# Reading a minibinder's interface with an HMA domain, swap by swap

The starting design is an 89-residue minibinder that lays its fourth strand alongside a strand of its target, an HMA domain-containing protein from flowering plants (Mesangiospermae).

Target sequence: MANVVELKVGLHCDECIKKILKTIKKIEDIETYDVDKQLNKVTVTGNVTNEEVIKVLHKIGKQASNWDQQSSC

Starting binder: SLSIRVYVFKLSEFGSVEELKRKVLSLVRRLLPDAPVLVERARRMLDAVEPYEVEIEVVESPEERRVDIEMFLIDGRIKMIRLIIPLPG

Co-folded model of the target and the binder:
Amino acid sequence: MANVVELKVGLHCDECIKKILKTIKKIEDIETYDVDKQLNKVTVTGNVTNEEVIKVLHKIGKQASNWDQQSSC
Amino acid sequence: SLSIRVYVFKLSEFGSVEELKRKVLSLVRRLLPDAPVLVERARRMLDAVEPYEVEIEVVESPEERRVDIEMFLIDGRIKMIRLIIPLPG
Repeated sequence: MANVVELKVGLHCDECIKKILKTIKKIEDIETYDVDKQLNKVTVTGNVTNEEVIKVLHKIGKQASNWDQQSSC
Repeated sequence: SLSIRVYVFKLSEFGSVEELKRKVLSLVRRLLPDAPVLVERARRMLDAVEPYEVEIEVVESPEERRVDIEMFLIDGRIKMIRLIIPLPG
């Protein structure tokens, strides 16, 4: 089952972005990702959950939260 | 069985975005000859891009039966699609 996971993640430097992408790519069930530096937004699709992606980002020292908290206007 | 191969396509090396996309899609079709649904997914991703300067990396991972297309856009956006070939029946 493919889910859409949207996260708010600090994307302030190229080294941080490379580290985040390397970690996300290790998740086998990912189908796509979309990283938007201007929005500090990471979108991942695949057989993954928000909790799973947040956990792997936490392991590399990156705080992430659900995007829907920001976009619930 | 071969190691991972990376093919790099820079817009600056082509005459147009359309030429770049055609060349990328031609490679993807060659890497995925029996997977037209996957090729169509790659085509749709490429059509959604409106870059003035873009780099596309195609990563062939034969042992994982996988082709990844990663796009680095002029506005700093990075998009990837992973095309996984299903195992035969």

Binder residues I78, M80 and R82 make backbone hydrogen bonds to target V35, Y33 and E31, respectively. Around this pairing, binder R77 and K79 form salt bridges with target D34, while binder E70, on the third strand, reaches target K25 and Y33. All structures and outcomes here come from computation, so they are plausible predictions that no experiment has checked.

## 1. E13Q, R77S, I78T and K79P

Q: Binder R77 and K79 pair with target D34, I78 rests against target L21, and loop residue E13 has no lasting contact. What if all four change?

A: The variant scores below the start, which remains the incumbent, or best design so far. The binder sits differently, and positions 77 to 79 lose their contacts. Removing two positive charges and putting proline in a strand could both contribute.

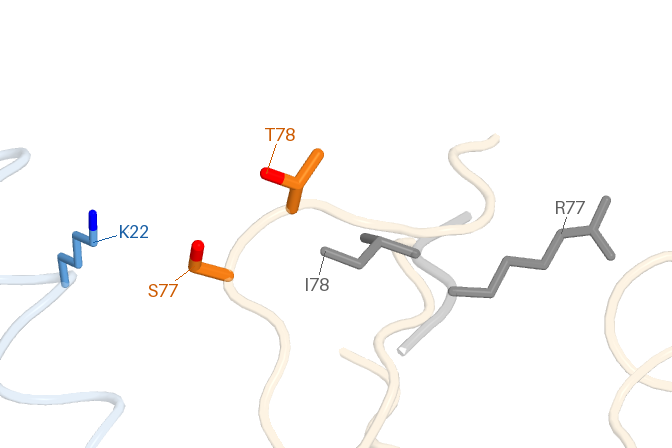
I78T and R77S near target K22, with the old binder overlaid on the new pose (old side chains gray, new ones orange, target residues blue). In every panel, a dashed line is a polar contact in that particular model; only those that persist from model to model count as bonds in the text.

## 2. R77P and R82V

Q: Binder R77 pairs with target D34, and R82 hydrogen-bonds to the backbone of target K25 and I27. How do proline and valine compare?

A: They score far below the incumbent, and the binder cannot be placed reliably. Neither offers arginine's reach or charge, though their effects cannot be separated here.

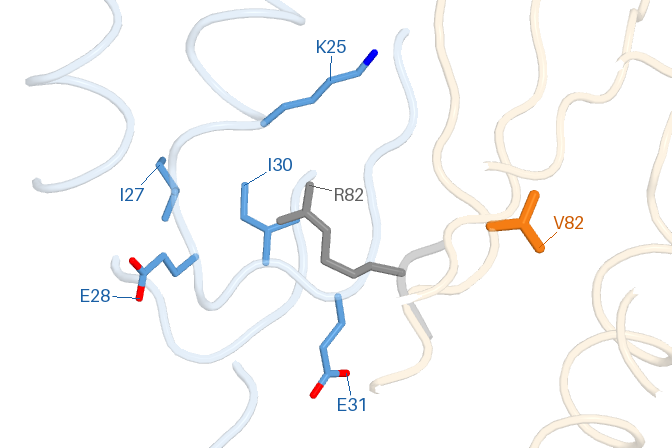
R82V overlaid on the earlier pose, with target K25, I27, E28, I30 and E31.

## 3. R77Q

Q: What if glutamine alone replaces binder R77, the partner of target D34?

A: This also scores far below the incumbent, with no dependable placement. Glutamine is polar but neutral, which suggests that the salt bridge matters.

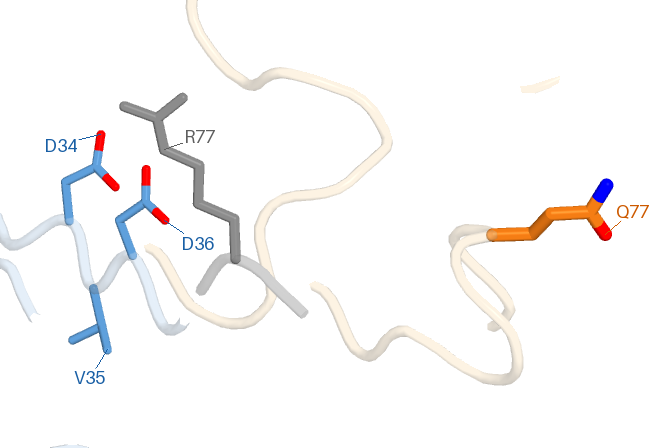
R77Q overlaid on the earlier pose, with target D34, V35 and D36.

## 4. E70D, K79H, I84V and L87K

Q: Binder E70 meets target K25 and Y33, and K79 meets target D34. I84, on the fourth strand, and L87, in a loop, make no lasting contact. What do these swaps do?

A: The variant scores above the start and becomes the incumbent. D70 keeps the salt bridge and hydrogen bond, while H79 hydrogen-bonds to target D34 and the Y33 backbone. Binder E57 and D68 now engage target K25, and R82 also reaches the backbone of target E28. These additions may help, but no single swap can take the credit.

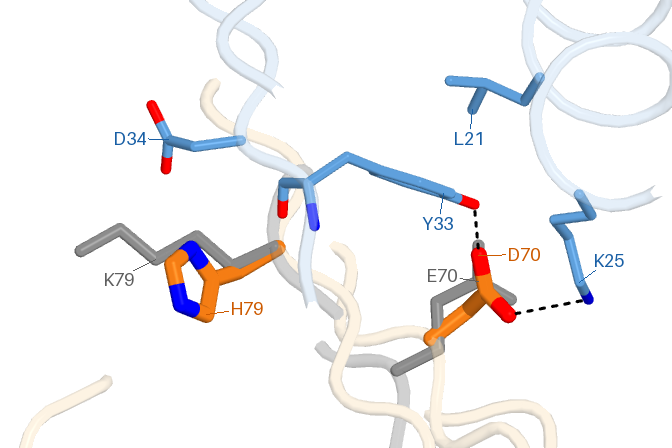
E70D and K79H with target L21, K25, Y33 and D34.

## 5. R82I

Q: Binder R82 now bonds to the backbone of target K25, I27 and E28 and lies against I30 and E31. How does isoleucine fare?

A: It scores far below the incumbent, leaving the pose uncertain. Arginine probably anchors the binder by donating hydrogen bonds where the target's helix gives way to a loop, which a hydrocarbon side chain cannot do.

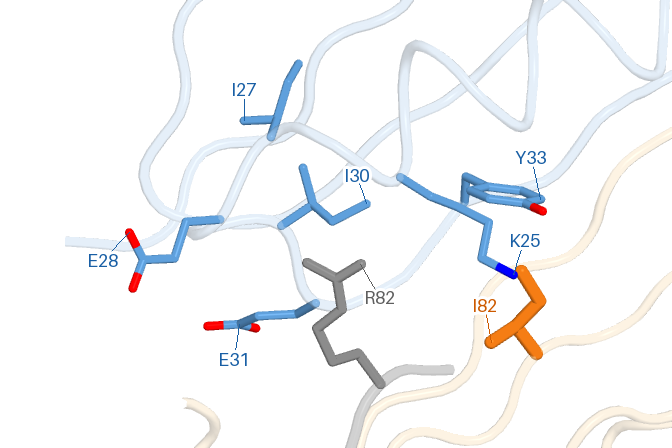
R82I overlaid on the earlier pose, with target K25, I27, E28 and E31.

## 6. H79N, M80W, I81N and R82W

Q: These four binder residues line target I30 through D34, with R82 reaching back to target K25. What happens when the whole stretch changes?

A: The score falls far below the incumbent's, and no clear arrangement emerges. Losing R82 may be enough, and two tryptophans could also crowd the paired strands.

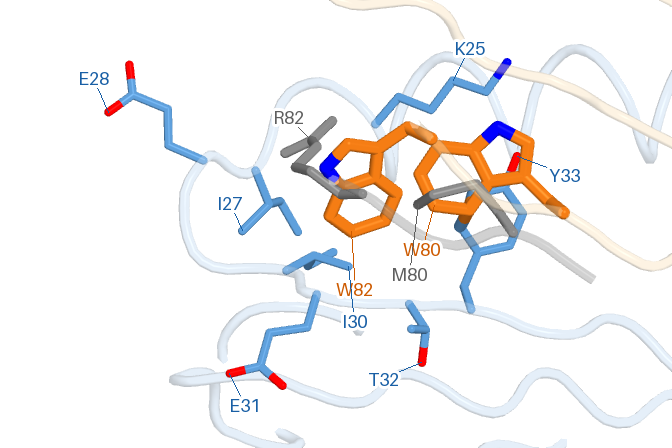
M80W and R82W with target K25, I27, E28 and I30 through Y33.

## 7. D70E and V84I

Q: Binder D70 contacts target K25 and Y33, while V84 has no regular partner. What if each grows by one carbon?

A: The pair scores far below the incumbent, without a trustworthy pose. The contacts do not explain this, especially as the start has both residues.

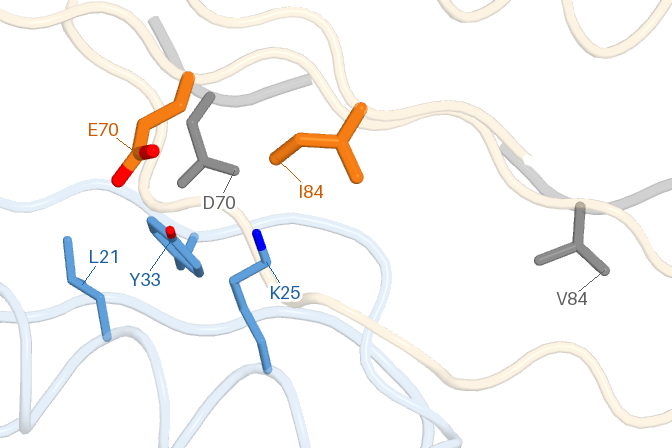
D70E and V84I overlaid on the earlier pose, with target L21, K25 and Y33.

## 8. D70E

Q: What if only binder D70, beside target K25 and Y33, grows?

A: This variant scores above the incumbent and replaces it. E70 keeps the hydrogen bond to Y33, but its salt bridge to K25 goes, as does binder D68's packing there, so contacts leave the gain unexplained. The previous variant differs only at position 84, showing that valine is favored over isoleucine in this background.

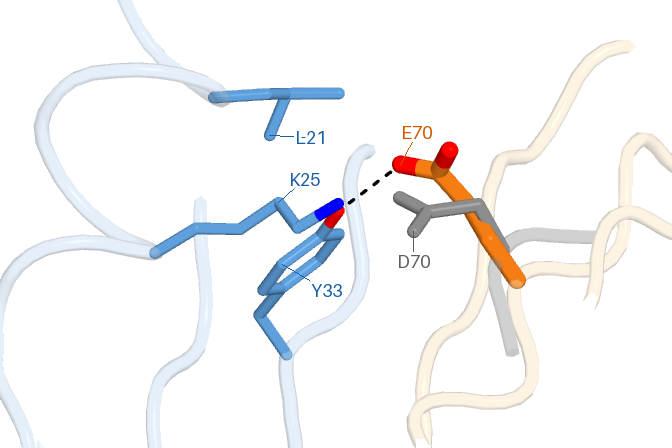
D70E with target L21, K25 and Y33.

## 9. F9L and E64R

Q: Binder F9, on the first strand, and E64, on the third, have no consistent target contacts. What comes of changing them?

A: The result scores far below the incumbent, and its placement is unreliable. An effect on the binder's fold or charge is possible, but the contacts offer no answer.

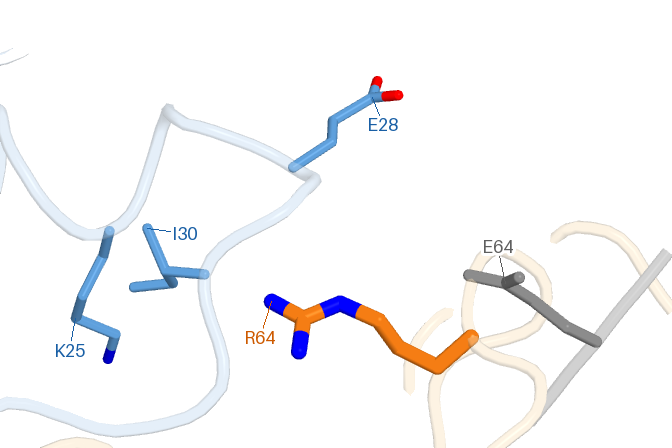
E64R overlaid on the earlier pose, with target K25, E28 and I30.

## 10. E70I and I81N

Q: Binder E70 hydrogen-bonds to target Y33, and I81 leans on target T32. What if the first turns hydrophobic and the second polar?

A: The variant scores below the incumbent. I70 only grazes target K25 and Y33, and N81 just brushes E31 and T32. The lost hydrogen bond, the lost packing or both may be responsible.

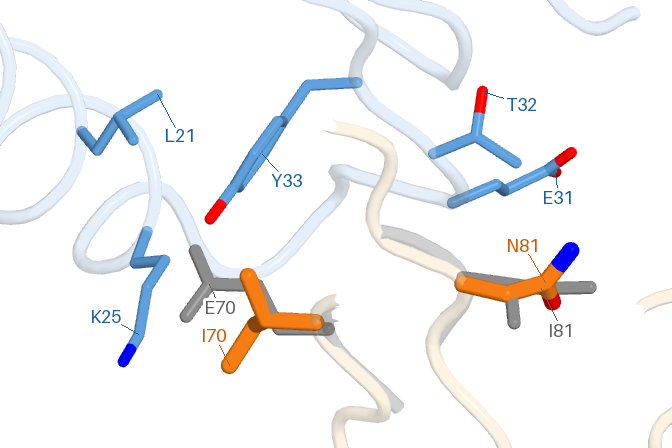
E70I and I81N with target L21, K25, E31, T32 and Y33.

## 11. E63K and H79K

Q: Binder E63 sits in a loop without a stable partner, while H79 hydrogen-bonds to target Y33 and D34. How do two lysines do?

A: They score above the incumbent, and both carry forward. K79 packs against target D34 and restores that salt bridge, while K63 skims target E28. Positive charge plausibly suits these acidic residues, though neither swap is tested alone.

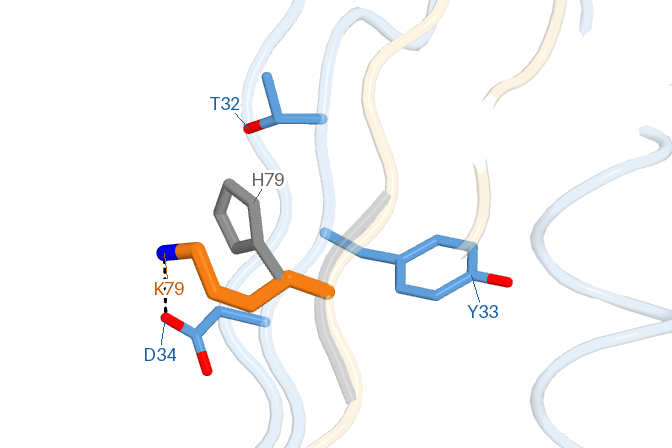
H79K with target T32, Y33 and D34.

## 12. E70W, R77K, M80W and I81H

Q: Binder E70 and M80 both contact target Y33, R77 meets target D34 and D36, and I81 touches target T32. How does this combination fare?

A: It lands far below the incumbent, with no settled pose. Lysine preserves the charge at 77, but its shorter reach or the bulky new rings elsewhere may spoil the fit.

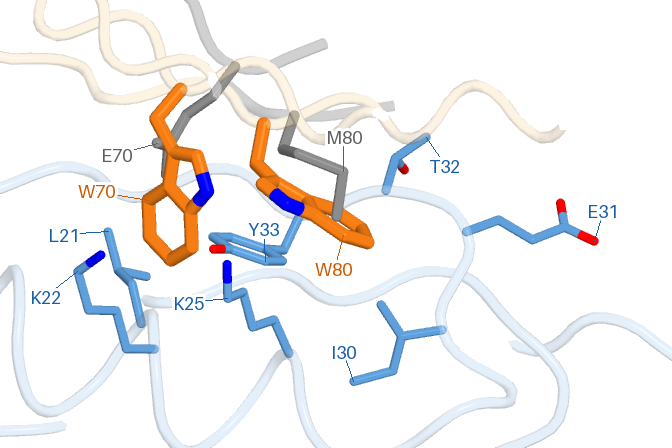
M80W and E70W with target L21, K22, K25 and I30 through Y33.

## 13. K79R and R82E

Q: Binder K79 pairs with target D34, and R82 holds the target's loop. What if one keeps its charge and the other reverses it?

A: The variant scores far below the incumbent, despite a regained salt bridge between binder E70 and target K25. R79 still pairs with D34, but E82 keeps only its backbone bond to target E31, and binder M80 loses target I30. The likelier cause is E82, whose negative side chain cannot donate hydrogen bonds to backbone oxygens.

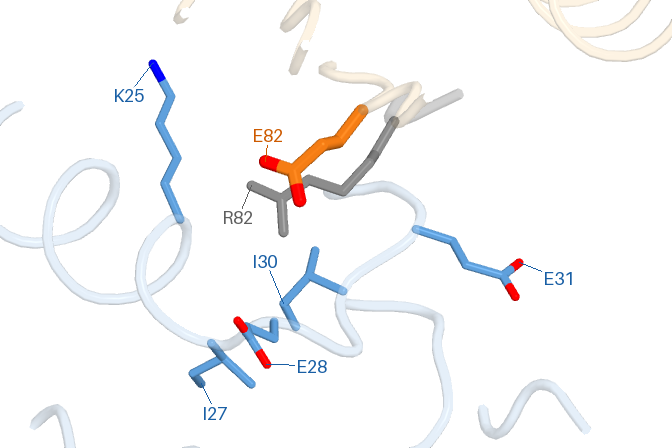
R82E with target K25, I27, E28, I30 and E31.

## 14. R77S and I78T

Q: Binder R77 engages target D34 and D36, and I78 contacts target L21 and V35. What do smaller, polar residues do here?

A: They score far below the incumbent. T78 keeps both contacts, whereas S77 hardly reaches target D34 through D36. Binder E70 gains packing against target Y33, and M80 loses target I30. The missing salt bridge seems the best explanation, in line with R77Q.

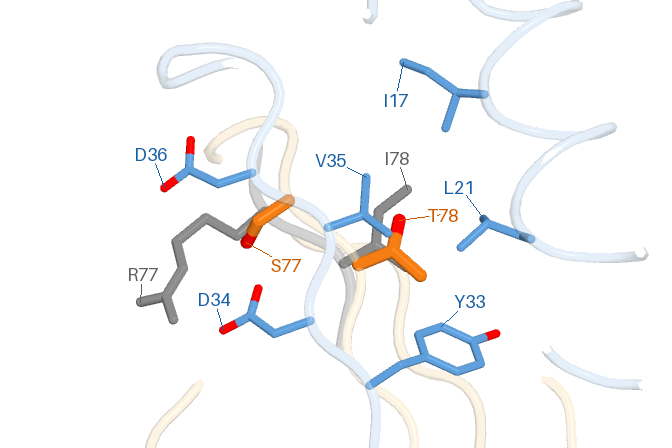
I78T and R77S with target I17, L21 and Y33 through D36.

## 15. R82W

Q: Binder R82 both bonds to the target's backbone and packs against target I30 and E31. How does tryptophan compare?

A: It scores far below the incumbent and yields no convincing pose. Bulk apparently cannot replace arginine's flexible reach and charged, hydrogen-bonding tip.

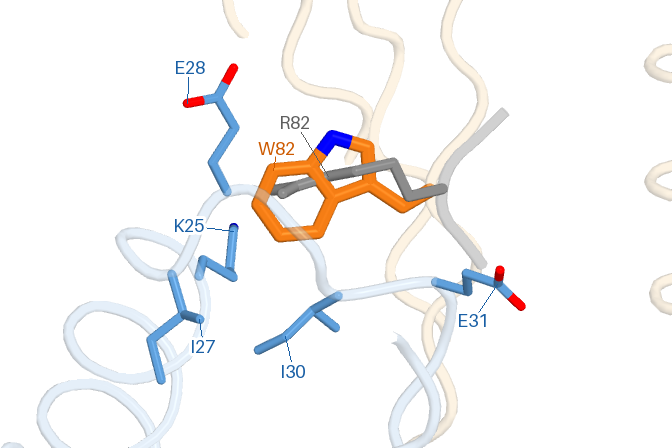
R82W overlaid on the earlier pose, with target K25, I27, E28, I30 and E31.

## 16. E70D, R77Q, M80Q and R82Q

Q: Binder E70 and M80 contact target Y33, R77 meets target D34, and R82 holds the target's loop. What if E70 shortens and the others become glutamine?

A: The variant scores far below the incumbent, its position unresolved. Losing both arginines probably suffices, so this says little about M80Q.

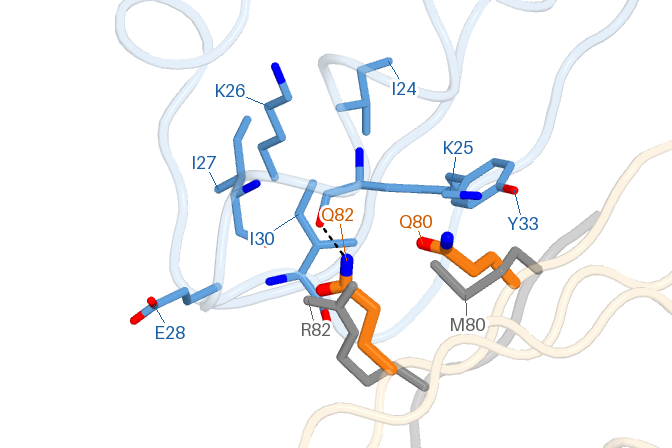
R82Q and M80Q with target I24 through E28, I30 and Y33.

## What this target wants

The best design is variant 11, which scores far above the start and has a confidently predicted interface. Positions 70 and 79 return to their starting residues, leaving E63K, I84V and L87K as its net changes. None makes a firm target contact, so their benefit may be indirect.

Final binder: SLSIRVYVFKLSEFGSVEELKRKVLSLVRRLLPDAPVLVERARRMLDAVEPYEVEIEVVESPKERRVDIEMFLIDGRIKMIRLVIPKPG

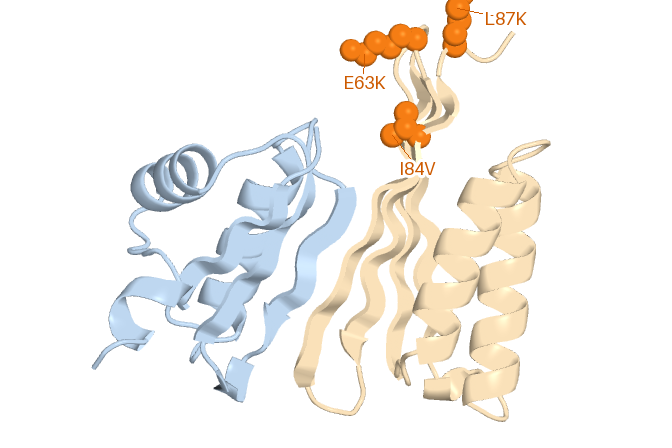
The final complex, with the target pale blue, the binder pale orange and side chains that differ from the start as orange spheres.

The predictions favor a binder strand paired with target E31 through V35 and held by two arginines: R77 for target D34, and R82 for the backbone of target K25, I27 and E28. Between them, K79 adds positive charge beside D34, while hydrophobic I78, M80 and I81 cover target L21, I30, T32 and Y33, although these four are never changed alone. In the later designs, glutamate is favored at binder position 70, facing target Y33, and valine at 84.

Above all, the predictions argue against replacing either arginine. Proline in the pairing strand and tryptophan at 70 or 80 also look risky, but they appear only in variants that lose an arginine too.